Client: The target is a DUF4760 domain-containing protein from Actinomycetes: MSVNWDAVGAVSDGISATIVTIACVYAYFQLREARVNRHLTALLAFQEKYHSIEAREFRRRLLSKEFGSPEEFDADRLSREDFHRFWQMLDQLEVLGVLVEKRHIDIDLVIACFHRSPPMVWAAVKPYIEARRATASPLESVHLENLVQRYRRSAGLPADFWDRLGVR

The starting minibinder is: DDDDDDDDAMIEKFFSGMSKKQLRKLEKKFLKAGENNEKLSLEDQILLVLYSLWVVRRRKKGKATPLGEKVLDAMNGP

This is the structural model for those sequences.
Amino acid sequence: MSVNWDAVGAVSDGISATIVTIACVYAYFQLREARVNRHLTALLAFQEKYHSIEAREFRRRLLSKEFGSPEEFDADRLSREDFHRFWQMLDQLEVLGVLVEKRHIDIDLVIACFHRSPPMVWAAVKPYIEARRATASPLESVHLENLVQRYRRSAGLPADFWDRLGVR
Amino acid sequence: DDDDDDDDAMIEKFFSGMSKKQLRKLEKKFLKAGENNEKLSLEDQILLVLYSLWVVRRRKKGKATPLGEKVLDAMNGP
Repeated sequence: MSVNWDAVGAVSDGISATIVTIACVYAYFQLREARVNRHLTALLAFQEKYHSIEAREFRRRLLSKEFGSPEEFDADRLSREDFHRFWQMLDQLEVLGVLVEKRHIDIDLVIACFHRSPPMVWAAVKPYIEARRATASPLESVHLENLVQRYRRSAGLPADFWDRLGVR
Repeated sequence: DDDDDDDDAMIEKFFSGMSKKQLRKLEKKFLKAGENNEKLSLEDQILLVLYSLWVVRRRKKGKATPLGEKVLDAMNGP
């Protein structure tokens, strides 16, 4: 499949939505040989699962403090369904953190695909995770924590990004 | 790394080469999808990733795109 921008420009803007989409996919294929895109298929699968309606709703409930403040949060008090969604969410974020640490995925791509969500989730669960580290799981969610630190060091976040998260 | 610079240039060339009407249609499509919790086709998911990366990269250059920030909030919000 081949798209020529001159040919697109000669065709009416009204016909061109499909041609523009094909051009975008073609540009993606030219870019996928770039090393930043080597794991893009896996990242799209993560993004789709992470941003499913059910997962977004669980995060909205967590971040609106339905389960209490961060200091009150306790995964053992969740329903069975919410318990599985909680650990699935953390497992996904932990893997994402590992991929950034191993430089398989660029932090800019993570910020593009997940936006404010990893720092907001970390802020909501940090006291709970730190308590788990002290008693049973000393390495729990360390890669998510490292990912949040990479967000803090990243240039290009809006100036008010951190003011709204409560993450310090 | 020359490959990273080429990728940035290609992403910038692609989105800056779109007409304002084409770009606006794309952005409104994503905003509507985010507001309505619509599932995107694979092609549109790929395009969203590239668009989102373009927004992040322009932000790093001090060329923020306010509609782009709204798209990221709508599609990738908490």

How does it sit?

Consultant: Structures and outcomes here are computed predictions, not binding measurements. The binder's third helix lays V49, S52, L53 and V56 against the target's D108–C113 stretch, with R57 and K60 forming salt bridges to D108. Its fourth helix and tail reach the target's Q47, R56, H115 and R116. Each trial is compared with the baseline, the best design so far.

Client: Say we put D4N/L53K into the binder. Gain, loss or no real change?

Consultant: A large predicted loss, with no reliable pose. Binder D4 has no steady contact, whereas L53 rests on target D108 and L109. Lysine may be too polar for that niche, though the swaps aren't separated.

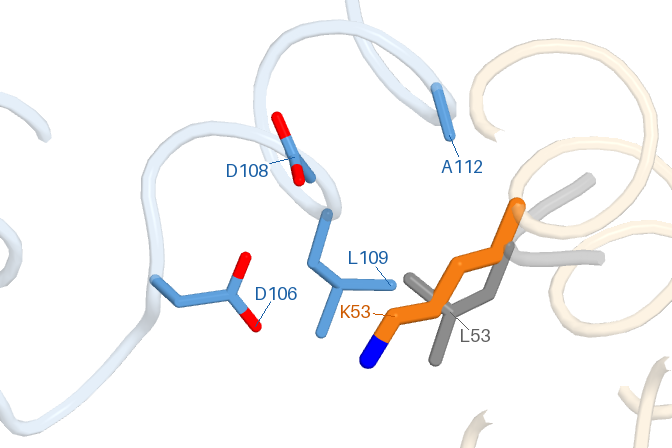
L53K near target D108 and L109, with the old side chain gray, the new orange and target residues blue. Each close-up shows one of several predicted models, with close polar atoms joined by dashes; a bond that most other predictions lack is treated as absent in the text.

Client: Would F14E/R59Q hurt its grip?

Consultant: No, predicted binding holds steady. Binder position 14 makes no lasting contact either way. Glutamine 59 keeps target P158 but loses G156 and L157; new polar contacts elsewhere may compensate. The baseline stays.

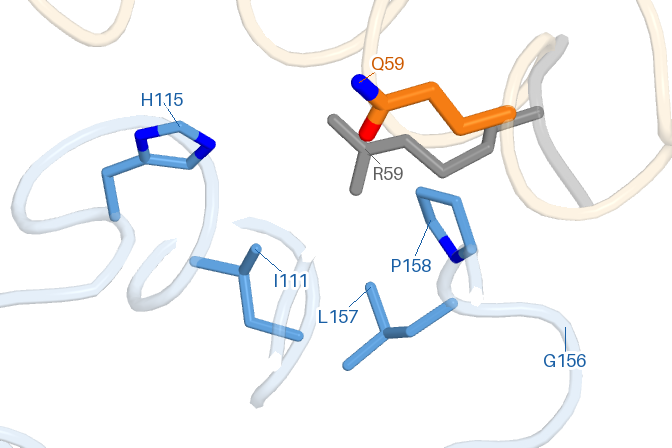
R59Q beside target G156, L157 and P158.

Client: Is D1S/N76F an improvement?

Consultant: Yes, a predicted improvement, and both swaps carry forward. Binder position 1 hardly engages the target. Position 76 trades hydrogen bonds to target Q47 and A112 for packing on H51, while keeping C113. The broad ring plausibly covers this surface better than asparagine.

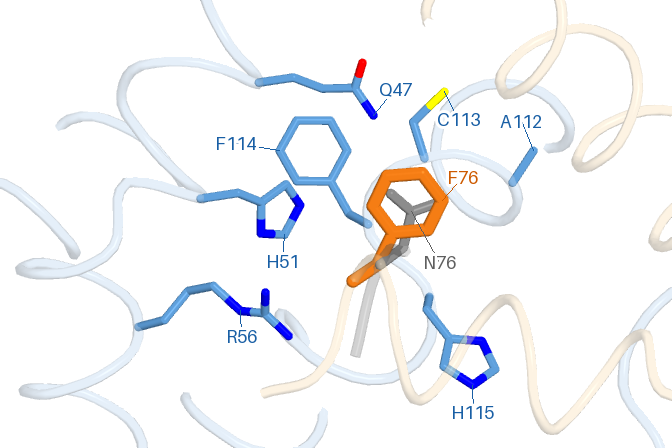
N76F among target Q47, H51 and C113.

Client: After L42E/F76K, does the binder attach better?

Consultant: No, about as before in the prediction, so F76 stays. Binder position 42 loses only a faint touch on target L44. Lysine 76 still packs on target H51 and C113, adds H115 and hydrogen-bonds to Q47. Reach may matter more here than a ring.

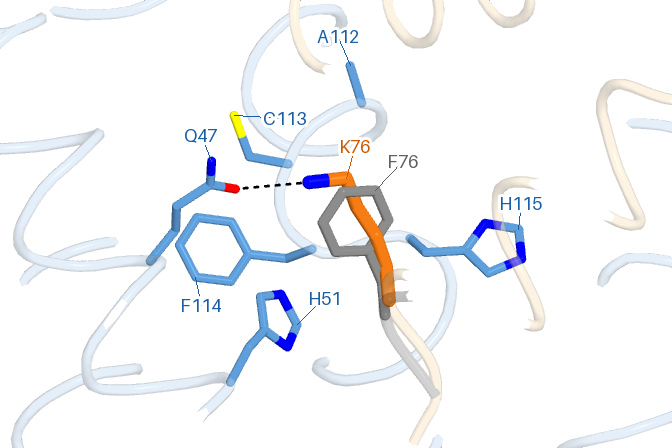
F76K with target Q47, H51, C113 and H115.

Client: Say we introduce F14L/V56T. Gain, loss or neither?

Consultant: A predicted loss, and the pose moves. Binder F14, now packed on target C24, becomes a leucine that only brushes A23 and A27. Threonine 56 loosens valine's hold on target D108, I111 and A112, perhaps because its hydroxyl suits a largely nonpolar spot poorly. Either swap could be responsible.

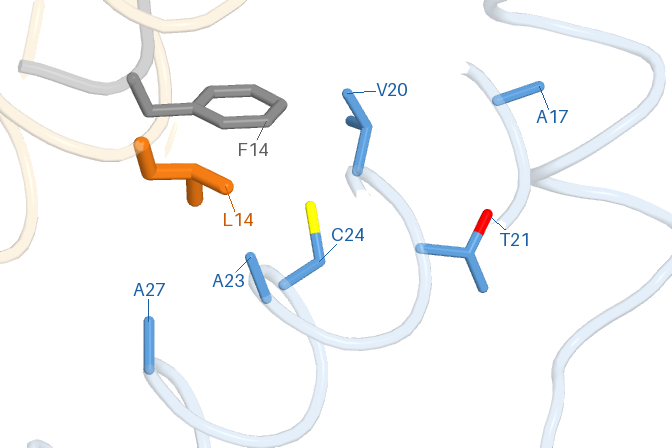
F14L near target A23, C24 and A27.

Client: Would D4K/V56R weaken binding?

Consultant: Yes, it's predicted to. Lysine 4 replaces repulsion near target D106 with salt bridges to D106 and D108. Arginine 56 also pairs with D108 and keeps I111, but leaves A112, and the binder shifts. The added charge pairs apparently don't make up for the altered fit.

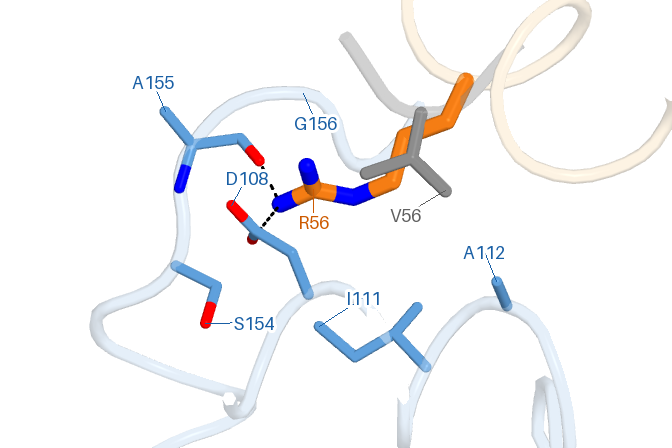
V56R beside target D108, I111 and A112.

Client: Does K60G/P78F improve on the baseline?

Consultant: No, it's a big predicted step backward, without a dependable pose. Glycine removes binder K60's salt bridge to target D108 and may destabilize the helix. Phenylalanine replaces the compact P78, which nestles against target R59, R60 and L63. Either could upset docking.

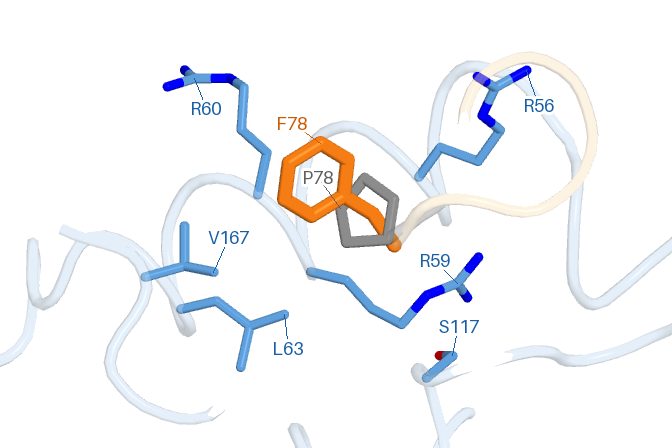
P78F near target R59, R60 and L63.

Client: With D73S/G77S, does it hold on better?

Consultant: No, far less well in the model, and the pose changes. Binder D73 loses its hydrogen bond to target H115 and salt bridges to R116 and R164, which short, neutral serine cannot replace. Serine 77 loses glycine's backbone bond to target R56, possibly because the tail needs glycine's flexibility.

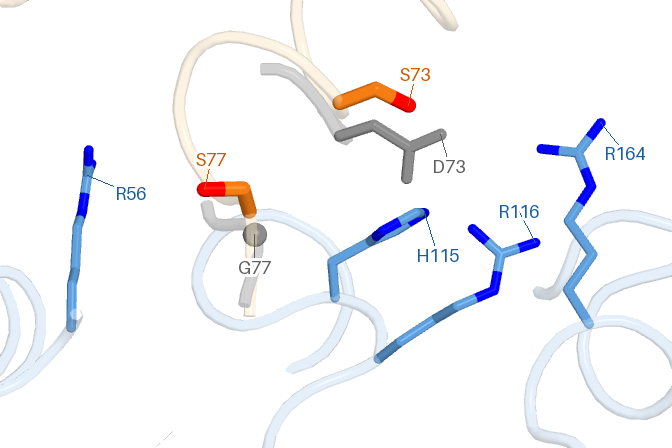
D73S/G77S with target R56, H115, R116 and R164.

Client: Suppose we make M10P/E43S. Gain, loss or no change?

Consultant: A predicted gain, and both join the baseline. Binder position 10 moves from target L31 to Y26 and Q30, while position 43 only grazes the target before and after. Proline may help seat the first helix, but the contacts don't clearly explain the gain.

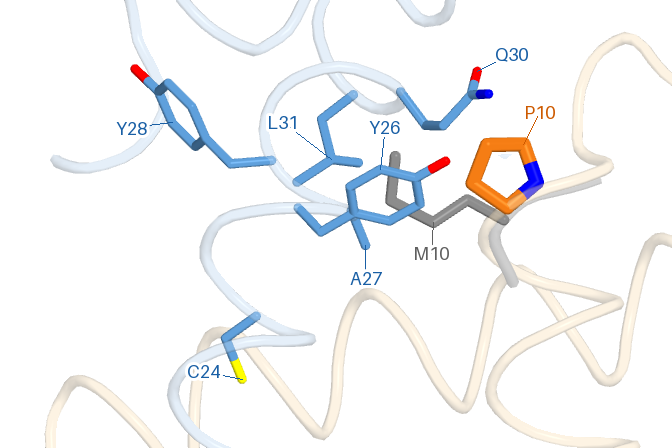
M10P near target Y26, Q30 and L31.

Client: Would S52N/V56I hurt?

Consultant: Yes, predicted binding weakens greatly. Asparagine 52 adds a hydrogen bond to target A112's backbone, and isoleucine 56 adds G156 to valine's contacts. Yet the binder's N37 loses target I53, and its tail loses contacts with target R56 and R59. Extra bulk in the middle may pry other parts away.

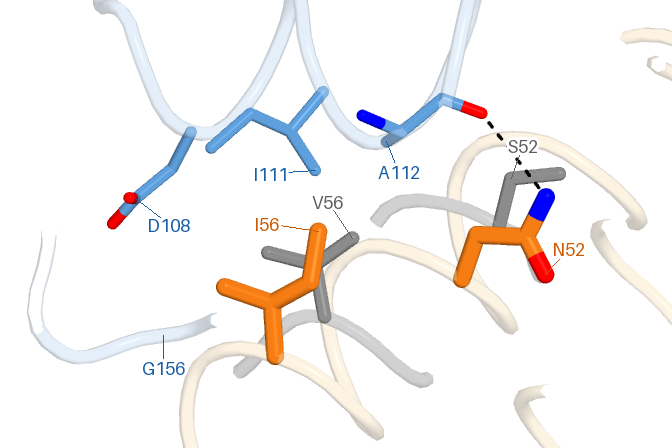
S52N/V56I against target D108, I111, A112 and G156.

Client: Is V56I/L72K better than the baseline?

Consultant: No, it's predicted to be much worse, with no trustworthy pose. Isoleucine again enlarges binder V56 beside target I111 and A112, while lysine puts a charge where L72 packs on target H115. Two large losses cast suspicion on V56I, but neither isolates it.

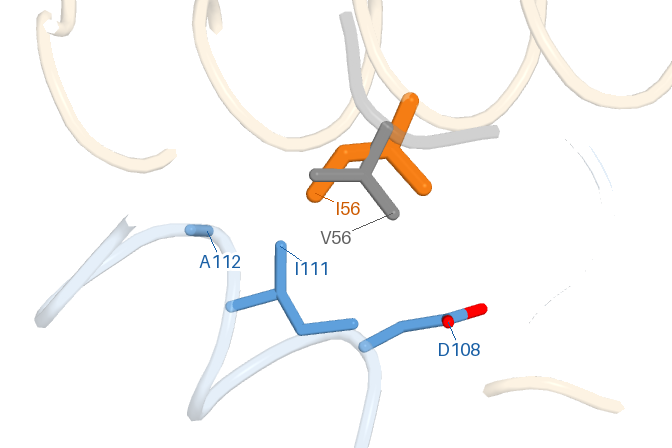
V56I beside target D108, I111 and A112.

Client: Does K25R/L53I attach more firmly?

Consultant: No, much less firmly, by prediction. Binder position 25 has no steady contact either way. Position 53 slides from target D108 to L109, the pose shifts, and the tail loses contacts with target R56 and L63. Isoleucine branches nearer the backbone, so shape seems to count alongside greasiness.

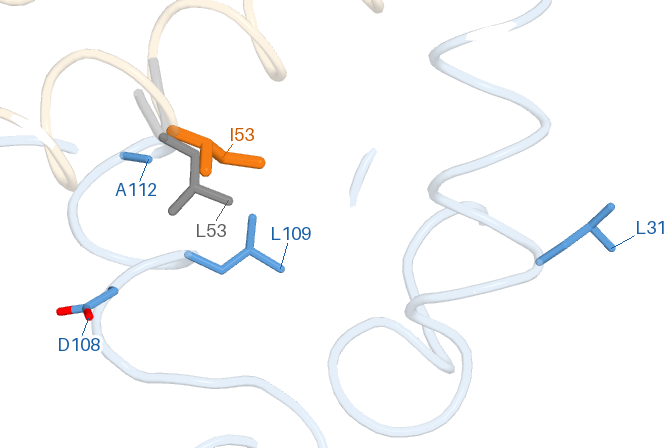
L53I near target D108, L109 and A112.

Client: Say we try L47M/M75Y. Gain, loss or neither?

Consultant: A predicted loss. Binder position 47 gives up a light touch on target V20, while position 75, previously skimming target H51 and R56, gains a backbone bond to R56. These contacts don't account for the decline.

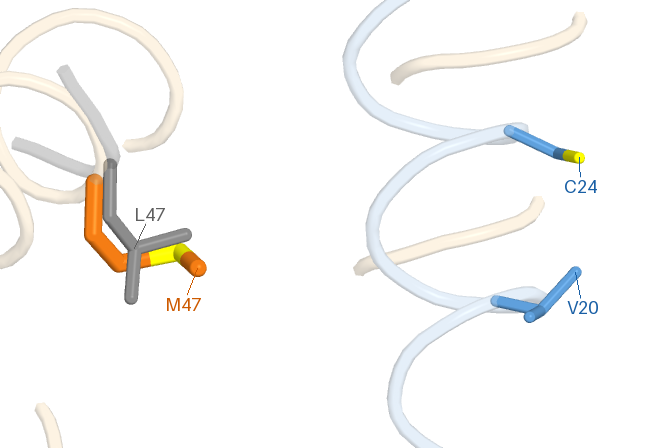
L47M near target V20 and C24.

Client: Would L50I/S52T loosen its grip?

Consultant: Yes, sharply in the prediction, and the pose becomes uncertain. Binder L50 packs on target A27, and S52 on A112. Both replacements branch close to the backbone, which may crowd these small alanines or strain the binder's helix.

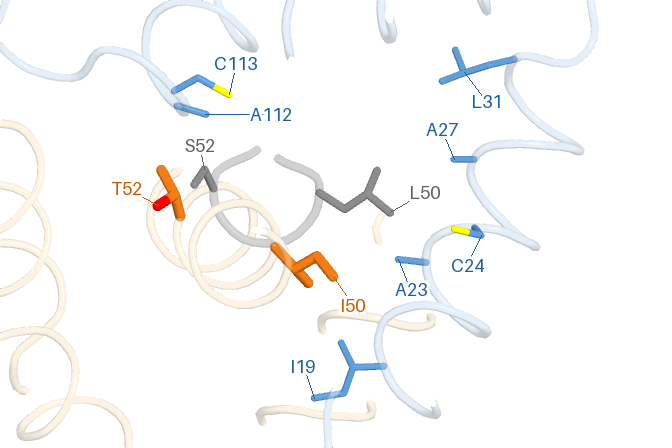
L50I/S52T with target A27, A112 and C113.

Client: Is R59I/E69A an improvement?

Consultant: No, a predicted step backward. Binder position 59 leaves target G156, L157 and P158 for F161 and R164; position 69 makes only glancing contacts either way. Since glutamine was tolerated at 59, arginine itself seems dispensable, though a longer, polar side chain may fit better than isoleucine.

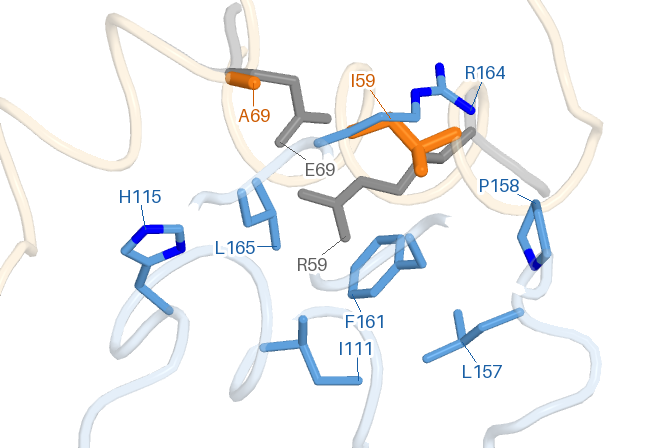
R59I/E69A near target L157, P158, F161 and R164.

Client: After Q45K/R57K, does it attach better?

Consultant: Yes, it's predicted to, and both swaps are kept. Binder position 45 goes from brushing target L44 to a salt bridge with E48, a plausible source of the gain. Position 57, by now only grazing target D108, lets go. The binder's S52 and L53 engage A112 more, while V56 loses D108 and A112.

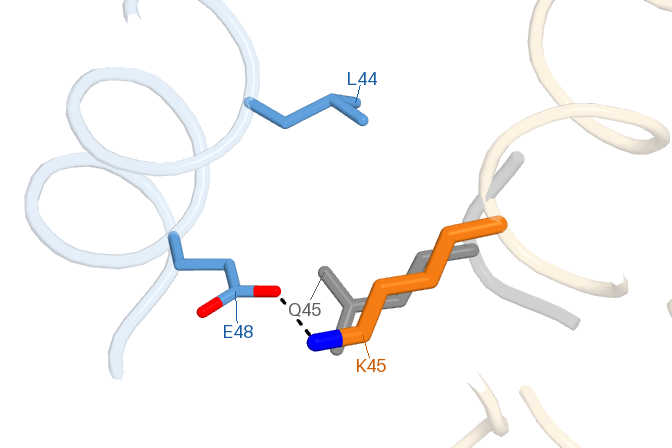
Q45K beside target L44 and E48.

Client: Which design is best overall?

Consultant: The one carrying D1S/M10P/E43S/Q45K/R57K/N76F, predicted to bind far better than the start, with a confidently modelled interface: SDDDDDDDAPIEKFFSGMSKKQLRKLEKKFLKAGENNEKLSLSDKILLVLYSLWVVKRRKKGKATPLGEKVLDAMFGP

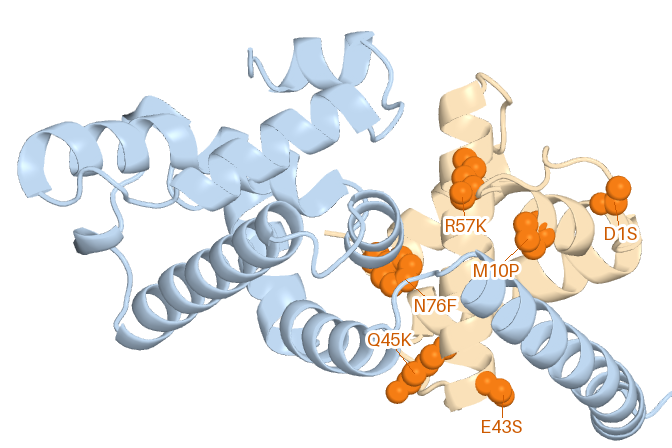
The final complex, with the target pale blue, the binder pale orange and changed side chains as orange spheres.

Client: So what does this target want from a binder?

Consultant: Paired swaps leave individual credit uncertain, but the predictions favor a closely fitted third helix: binder V49 on target C113, leucines at 50 and 53 on A27 and L109, small S52 on A112, and V56 on I111. Around that core, they favor matched charges, with binder K45 facing target E48, K60 facing D108, and acidic E69 and D73 near H115 and R116.

They also favor binder L72 on target H115, a large side chain at 76 across H51 and C113, and the G77–P78 tail, whose backbone bonds to target R56, R59 and S117. On the first helix, P10 and F14 rest on target Q30 and A23.

The changes to avoid are added bulk, charge or branching near the backbone in the core, polarity at 56, and disruption of the tail. An extra hydrogen bond or salt bridge seems a poor trade when it disturbs that fit.